# Reading a nanobody interface with FliW, swap by swap

The starting design was a nanobody (VHH) that sat with all three CDR loops against the flagellar assembly factor FliW from Brevibacillus. Every structure and binding outcome here was computed, and none was measured.

Target: MMYQQEKMGKLYIVEGMIGFSNLHEYQLVQENPEMPFLSLQSLEEQGISFWVVDPFLFFKDYEFDLPRSVREALEITEESQVVILSVMTIRGKDQITVNLKSPLVINVENRKATQFILQGDHYNLRQPLLLQKEKPVTK

Starting design: DVQLVESGGGLVQPGGSLRLSCAASESLSRYIPVAWYRQGPGEQRELVAVINFLGLTIYADSVKGRFTISRDNAKNMVYLLMSNLRPEDTAVYYCNRNKGGPWGQGTQVTVSS

Co-folded model of the target and the binder:
């Protein structure tokens, strides 16, 4: 109940989102409760928002460790409740991509978050996502 | 790490209901979703439903509207409420971190006409 409201709501993004480093205060909003994505909306500048999704819902091989710098910046301990969200871009009907390269990491307890860039070339900035009723048919 | 144990399966008539439980030995992964999968006789294992820590869910089309996945983070439990069961829902059901393995023993659900 109270804990669930803390998972949604306001966030402080320490260094801002990439490309918007001077905007720190955001709010998570679930605009469509039947869809598995959220809107991350700036509280400081009207019209700035991002669609975000939990990448682990869709990409079962997605995996990374939280760097020490991220853990320190967000005060993450072994008891911390952490959520990962990725920016989702909707380019047209049924054309959706997810930024798996730059996850947004959220410490649920203190509401601090940071977006950081994963090292290496393993994950894509524009990973295609299928949200339709069809099961993915993979190679 | 975390071990997940399935329970709650059984024999049920078409149209009936069952609630499956997935118990974790420790706190569930704080950012890895938990999923229910199933494998019917002679079939490949398929995803049934997924839930993350925030309560966001995904359902396979074949179960949407009939099954409900939920979680209780304080108890480290994930549940699958199955309603309006059909013979084609007969399978061994597995709960797992949404990463495809390793698999537990599962819990058998049999819907007999």

Numbering is sequential along each chain, with no antibody scheme. CDR1 lay against target Phe56, Leu57, Val82 and Ile84. CDR2 covered a largely nonpolar surface including target Pro36, Leu38, Leu57, Phe58 and Val83, and hydrogen-bonded to target Asp54. CDR3 added a hydrogen bond to the target backbone and a salt bridge to target Glu63. Each variant was compared with the reference, meaning the best design up to that point.

## p.Arg30Asp/p.Ile51Phe

Binder Arg30 rested on target Val82, while binder Ile51 had no consistent contact. With these swaps made, predicted binding went down sharply. No reliable pose emerged, so contacts could not explain the loss. Aspartate may have been unwelcome near target Glu78 and Glu79, or phenylalanine may have crowded the nanobody's own core.

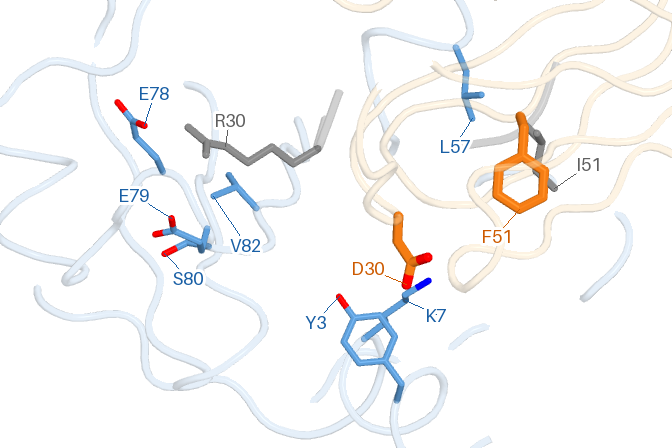
Variant p.Arg30Asp/p.Ile51Phe laid onto the reference pose, with old side chains gray, new ones orange and target residues, including Glu78, Glu79 and Val82, blue. Only one of the repeated predictions is pictured each time, with dashes for its possible hydrogen bonds; the description keeps to bonds found in a majority of the models.

## p.Tyr31Phe/p.Leu54Gly

Binder Tyr31 touched target Phe56, Val82 and Ile84, and binder Leu54 touched target Lys7 and Val83. Once this pair went in, the reference remained by far the better predicted binder. The variant could not be placed with confidence. Glycine removed a nonpolar side chain and probably loosened CDR2, though the missing tyrosine hydroxyl could also have mattered.

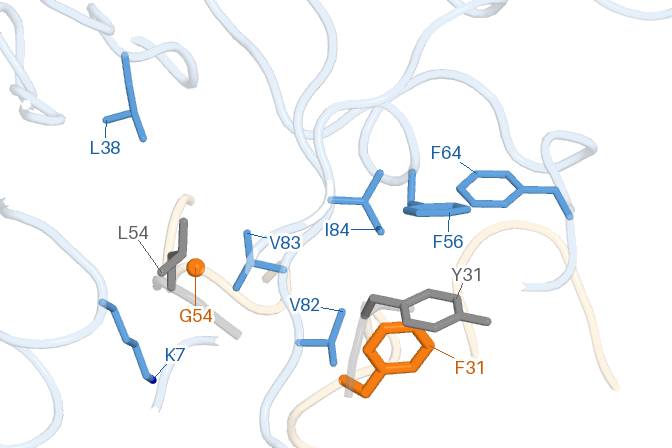
Variant p.Tyr31Phe/p.Leu54Gly overlaid on the reference pose near target Phe56, Val83 and Ile84.

## p.Tyr31Asp/p.Leu54Asp

The same two binder residues, which together covered target Val82 through Ile84, both became aspartate. When it came to this pair, modelled binding got much worse, and the pose was uncertain. Burying carboxylates against nonpolar side chains would probably have stripped away their water with little in return.

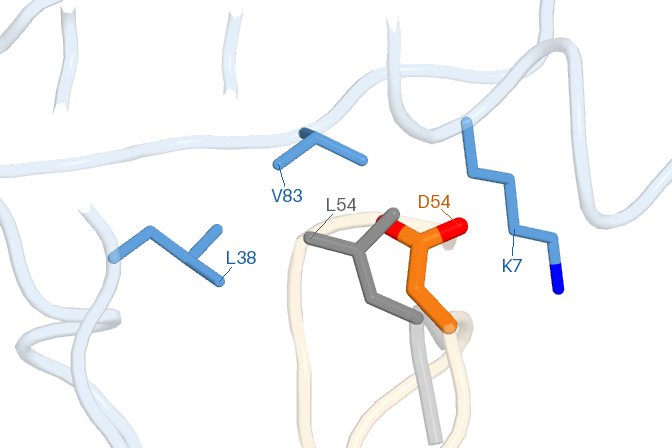
Swap p.Leu54Asp laid onto the reference pose beside target Lys7, Leu38 and Val83.

## p.Arg30Ser/p.Tyr31Trp

Both old CDR1 residues leaned on target Val82, with the tyrosine also reaching target Phe56 and Ile84. The short version: better predicted binding, and this became the reference.

Binder Ser30 touched target Gln81 and hydrogen-bonded to the backbone of target Val82. Binder Trp31 kept the tyrosine's partners and added target Phe64 and Leu66, although binder Leu54 lost target Lys7. The larger ring plausibly filled the hydrophobic patch more completely, but either swap could have driven the gain.

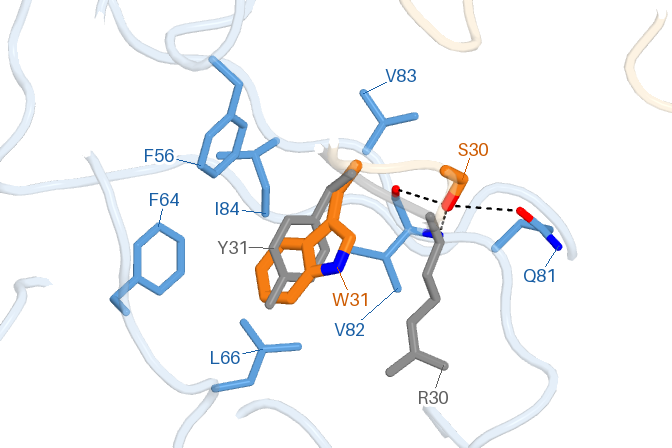
Swaps p.Arg30Ser/p.Tyr31Trp with target Phe56, Phe64, Leu66, Gln81 and Val82.

## p.Phe53Asp/p.Thr57Arg

Binder Phe53 sat on target Gln81, Val83 and Val108, whereas binder Thr57 only grazed target Pro36. Making these swaps sent predicted binding far down and left no dependable pose. A charge facing two valines was a plausible cause, though the arginine's share remained unknown.

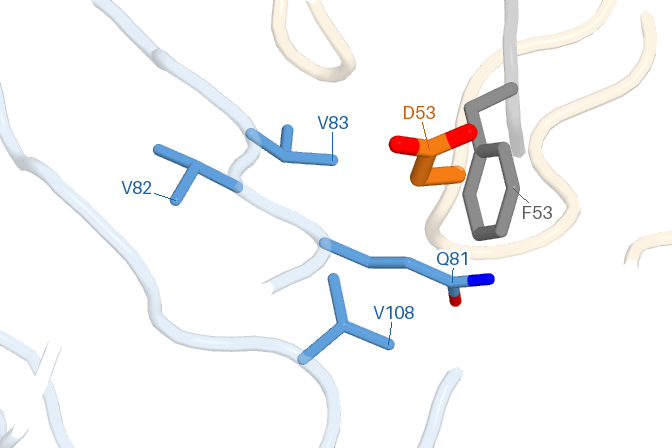
Swap p.Phe53Asp beside target Gln81, Val83 and Val108.

## p.Leu54Ile/p.Leu56Met

In the reference, binder Leu54 touched target Val83 and binder Leu56 touched target Leu38. With both replaced, the reference was outperformed in predicted binding, and the swaps were carried forward.

Binder Ile54 kept target Val83 and added Met8. Binder Met56 reached target Leu38, Val53, Asp54 and Leu85. Both positions stayed hydrophobic, so a closer fit seemed the likely reason, with flexible methionine perhaps extending where leucine could not.

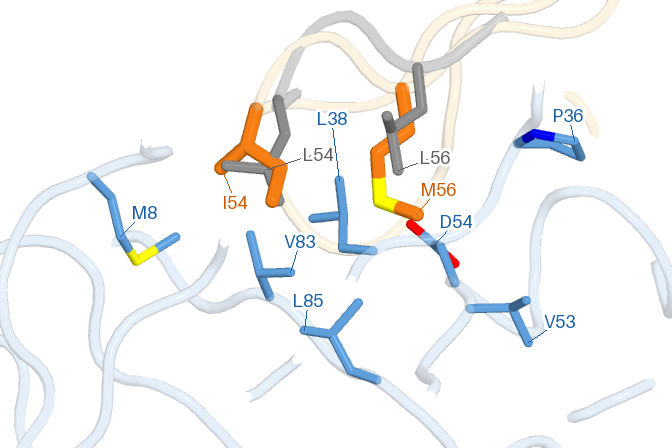
Swaps p.Leu54Ile/p.Leu56Met among target Met8, Leu38, Val53, Val83 and Leu85.

## p.Met56Tyr/p.Ile58Asn

Binder Met56 lay against the patch around target Leu38 and Leu85, and binder Ile58 against target Leu57 and Phe58. As for this variant, expected binding got far worse, with no trustworthy pose to inspect. A rigid ring may not have fitted the methionine's space, and polar asparagine probably suited the greasy surface poorly.

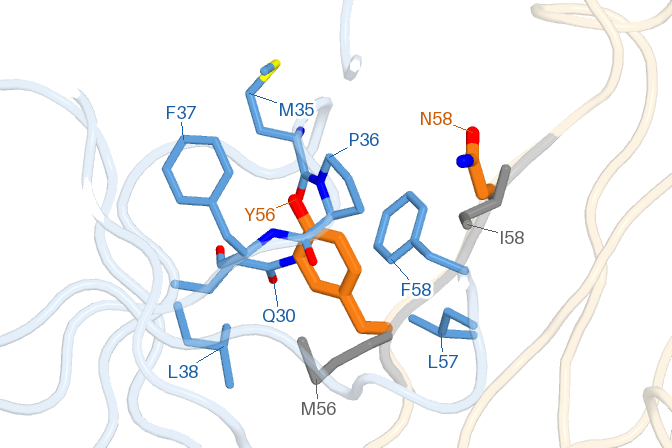
Variant p.Met56Tyr/p.Ile58Asn superposed on the reference pose near target Leu38, Leu57 and Phe58.

## p.Asn52Met/p.Asn98Tyr

Binder Asn52 hydrogen-bonded to target Asp54, and binder Asn98 to the backbone of target Phe56. In short, the prediction was much worse binding. The variant had no well-defined placement. Trading small amides for bulkier groups presumably cost those bonds, though neither swap was tried alone.

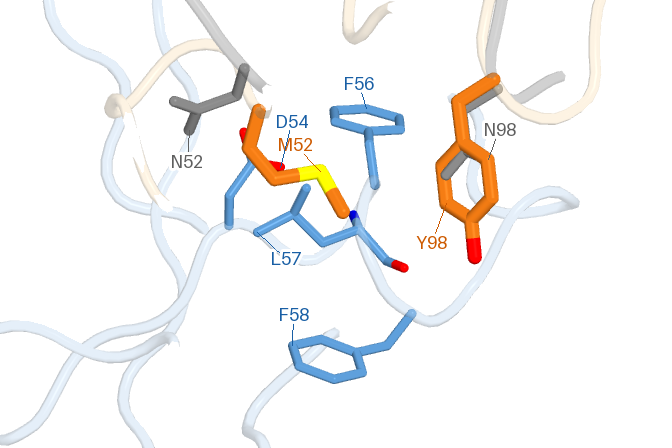
Variant p.Asn52Met/p.Asn98Tyr laid onto the reference pose by target Asp54 and Phe56.

## p.Asn52His/p.Phe53Leu

This variant changed binder Asn52, the partner of target Asp54, along with the ring covering target Gln81, Val83 and Val108. With the swaps made, computed binding dropped steeply.

Binder His52 still bonded to target Asp54, but the pose shifted and binder Leu53 landed on target Leu38. Binder Ser27 and Ser29 picked up hydrogen bonds to target Gln81, while binder Ser30 lost its contacts and Trp31 came off target Phe56. Keeping one polar bond apparently did not make up for displacing CDR1.

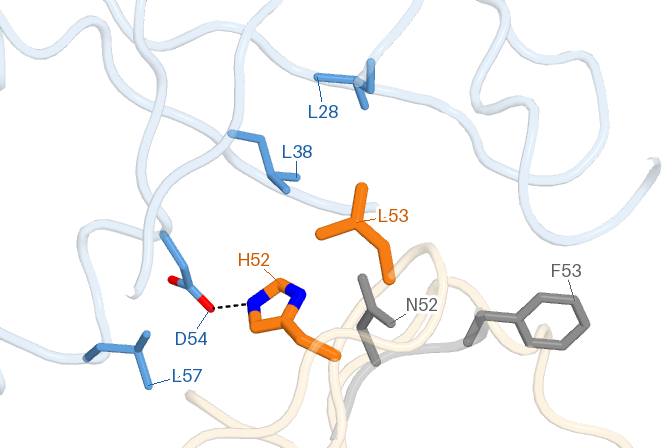
Swaps p.Asn52His/p.Phe53Leu near target Leu38 and Asp54, with the old binder laid onto the new pose.

## p.Ser30Lys/p.Ile58Phe

Binder Ser30 held target Gln81 and the Val82 backbone, while binder Ile58 met target Leu57 and Phe58. After these swaps, the reference was still the stronger predicted binder by a wide margin.

Binder Lys30 found no lasting partner. Binder Phe58 touched target Pro36 and Phe58 but not Leu57, and binder Phe53 lost target Val83. The missing hydrogen bond and an oversized ring could each have contributed.

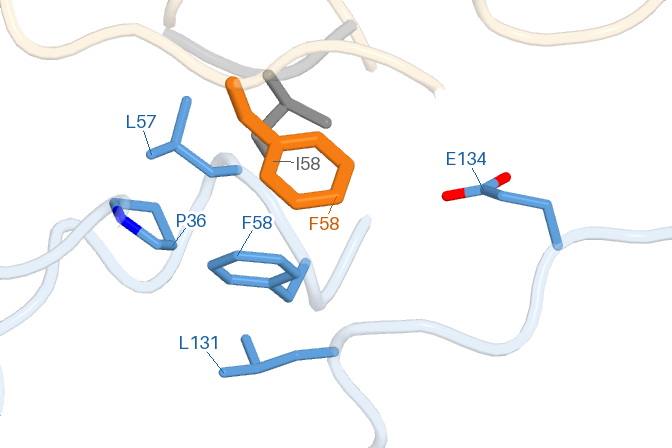
Swap p.Ile58Phe against target Pro36, Leu57 and Phe58.

## p.Phe53Ile/p.Ile58Leu

Binder Phe53 contacted target Gln81, Val83 and Val108, and binder Ile58 contacted target Leu57 and Phe58. When it came to these swaps, predicted binding got better, giving a new reference.

Binder Ile53 retained target Gln81 and Val83, and binder Leu58 added target Pro36 to the previous contacts. Binder Trp31 gained a backbone-to-backbone hydrogen bond with target Val82 but lost target Phe64, and binder Ile54 traded target Met8 for Val108. The two shape changes may have let the loops settle more snugly.

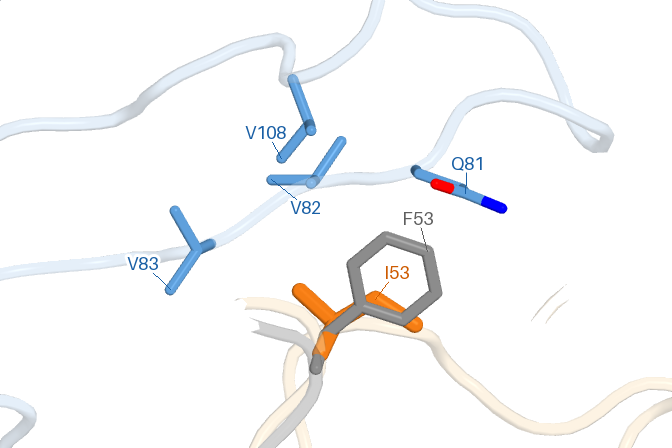
Swap p.Phe53Ile next to target Gln81, Val83 and Val108.

## p.Ile32Leu/p.Ile54Tyr

Binder Ile32 touched target Phe56, and binder Ile54 now touched target Lys7, Val83 and Val108. The short version: far worse predicted binding.

Binder Leu32 kept target Phe56, and binder Tyr54 met target Leu28, Val83 and Val108, but the pose moved. Although binder Trp31 regained target Phe64, both CDR1 hydrogen bonds to target Val82 disappeared, as did one from binder Asn98 to the backbone of target Leu57. The tyrosine's bulk may have pushed the loops out of register.

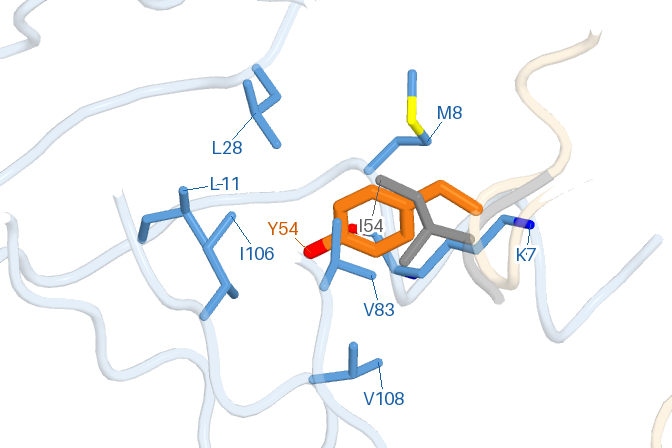
Swap p.Ile54Tyr among target Lys7, Leu28, Val83 and Val108.

## p.Ser30Ala/p.Thr57Trp

Binder Ser30 engaged target Gln81 and the Val82 backbone, and binder Thr57 hardly reached target Pro36. With these swaps in place, modelled binding went down.

Binder Ala30 made no persistent contact, and binder Asn98 lost its bond to target Leu57. Binder Trp57 reached target Glu34 and binder Ile54 regained target Met8, but this added packing apparently did not repay the lost hydrogen bonds.

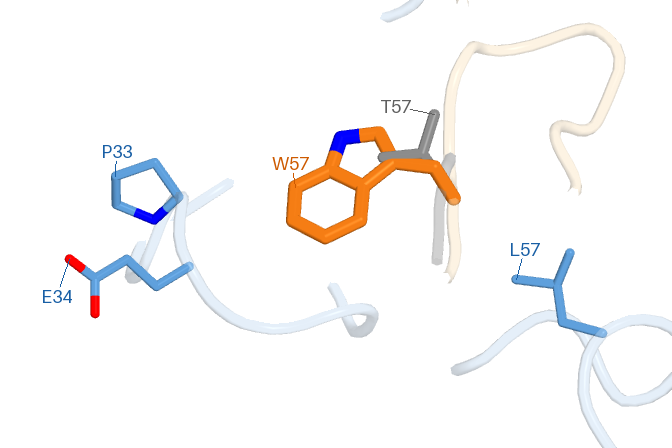
Swap p.Thr57Trp near target Pro33, Glu34 and Leu57.

## p.Trp31Gln/p.Ile53Tyr

Binder Trp31 covered target Phe56, Leu66, Val82 and Ile84, while binder Ile53 met target Gln81 and Val83. Once both were exchanged, the reference stayed the better predicted binder.

Binder Gln31 kept only target Val82, including the backbone bond. Binder Tyr53 took over target Val108 from binder Ile54. Binder Ser30 gained a bond to target Gln81, while binder Asn98 lost its bond to target Leu57. Uncovering the hydrophobic patch was probably a cost.

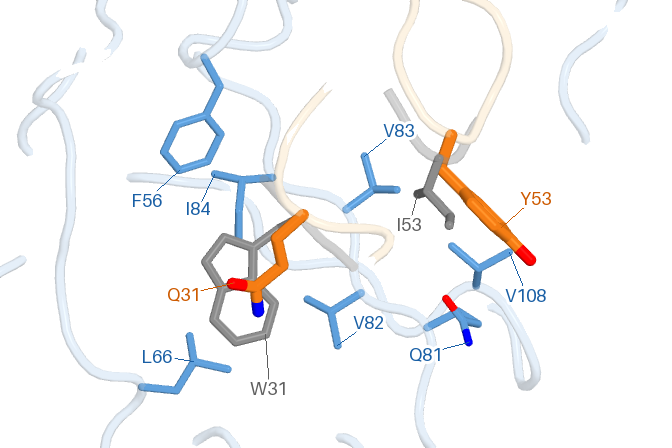
Swaps p.Trp31Gln/p.Ile53Tyr with target Phe56, Leu66, Val82, Val83 and Val108.

## p.Trp31Val/p.Asn98Ile

Binder Trp31 occupied that same patch, and binder Asn98 bonded to the backbone of target Phe56 and Leu57. For this pair, expected binding got worse.

Binder Val31 kept target Phe56 and Val82, backbone bond included, but missed Leu66 and Ile84. Binder Ile98 merely touched target Lys60. Binder Lys99 gained target Phe56, and binder Ile54 lost target Val108. Valine was probably too short, and isoleucine's side chain could not replace the amide's bonds.

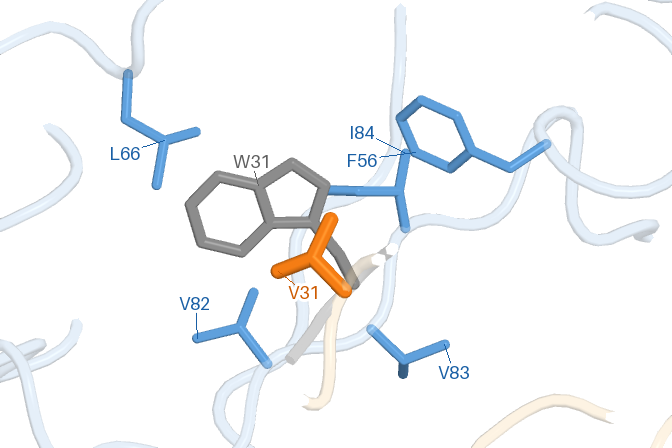
Swap p.Trp31Val facing target Phe56, Leu66, Val82 and Ile84.

## The resulting design

The best design carried p.Arg30Ser/p.Tyr31Trp/p.Phe53Ile/p.Leu54Ile/p.Leu56Met/p.Ile58Leu. It was predicted to bind far better than the start, with a confidently modelled interface.

Final design: DVQLVESGGGLVQPGGSLRLSCAASESLSSWIPVAWYRQGPGEQRELVAVINIIGMTLYADSVKGRFTISRDNAKNMVYLLMSNLRPEDTAVYYCNRNKGGPWGQGTQVTVSS

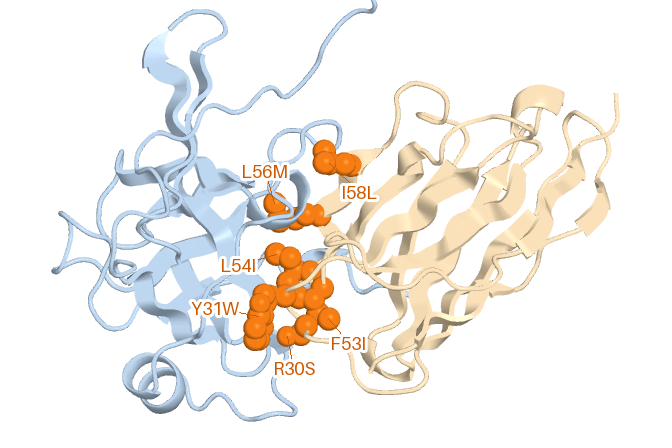
The whole final complex, with FliW pale blue, the nanobody pale orange and side chains that differ from the start as orange spheres.

## What FliW wanted from a binder

Because the swaps came in pairs, single-position preferences remained inferences. In CDR1, the predictions favored a small hydrogen-bonding serine at binder position 30 for the target Val82 backbone, and a broad tryptophan at 31 over target Phe56, Leu66, Val82 and Ile84.

In CDR2, they favored nonaromatic hydrophobic side chains: isoleucines at 53 and 54 around target Val83, methionine at 56 toward target Leu38 and Leu85, and leucine at 58 on target Pro36, Leu57 and Phe58. They also favored keeping binder Asn52 for target Asp54 and binder Asn98 for the target backbone. Binder Lys99, never varied, supplied the salt bridge to target Glu63.

The predictions went against variants that put aspartate on the nonpolar surface, shrank binder position 31, removed the hydroxyl at 30, or introduced aromatic rings at 54, 56 or 58.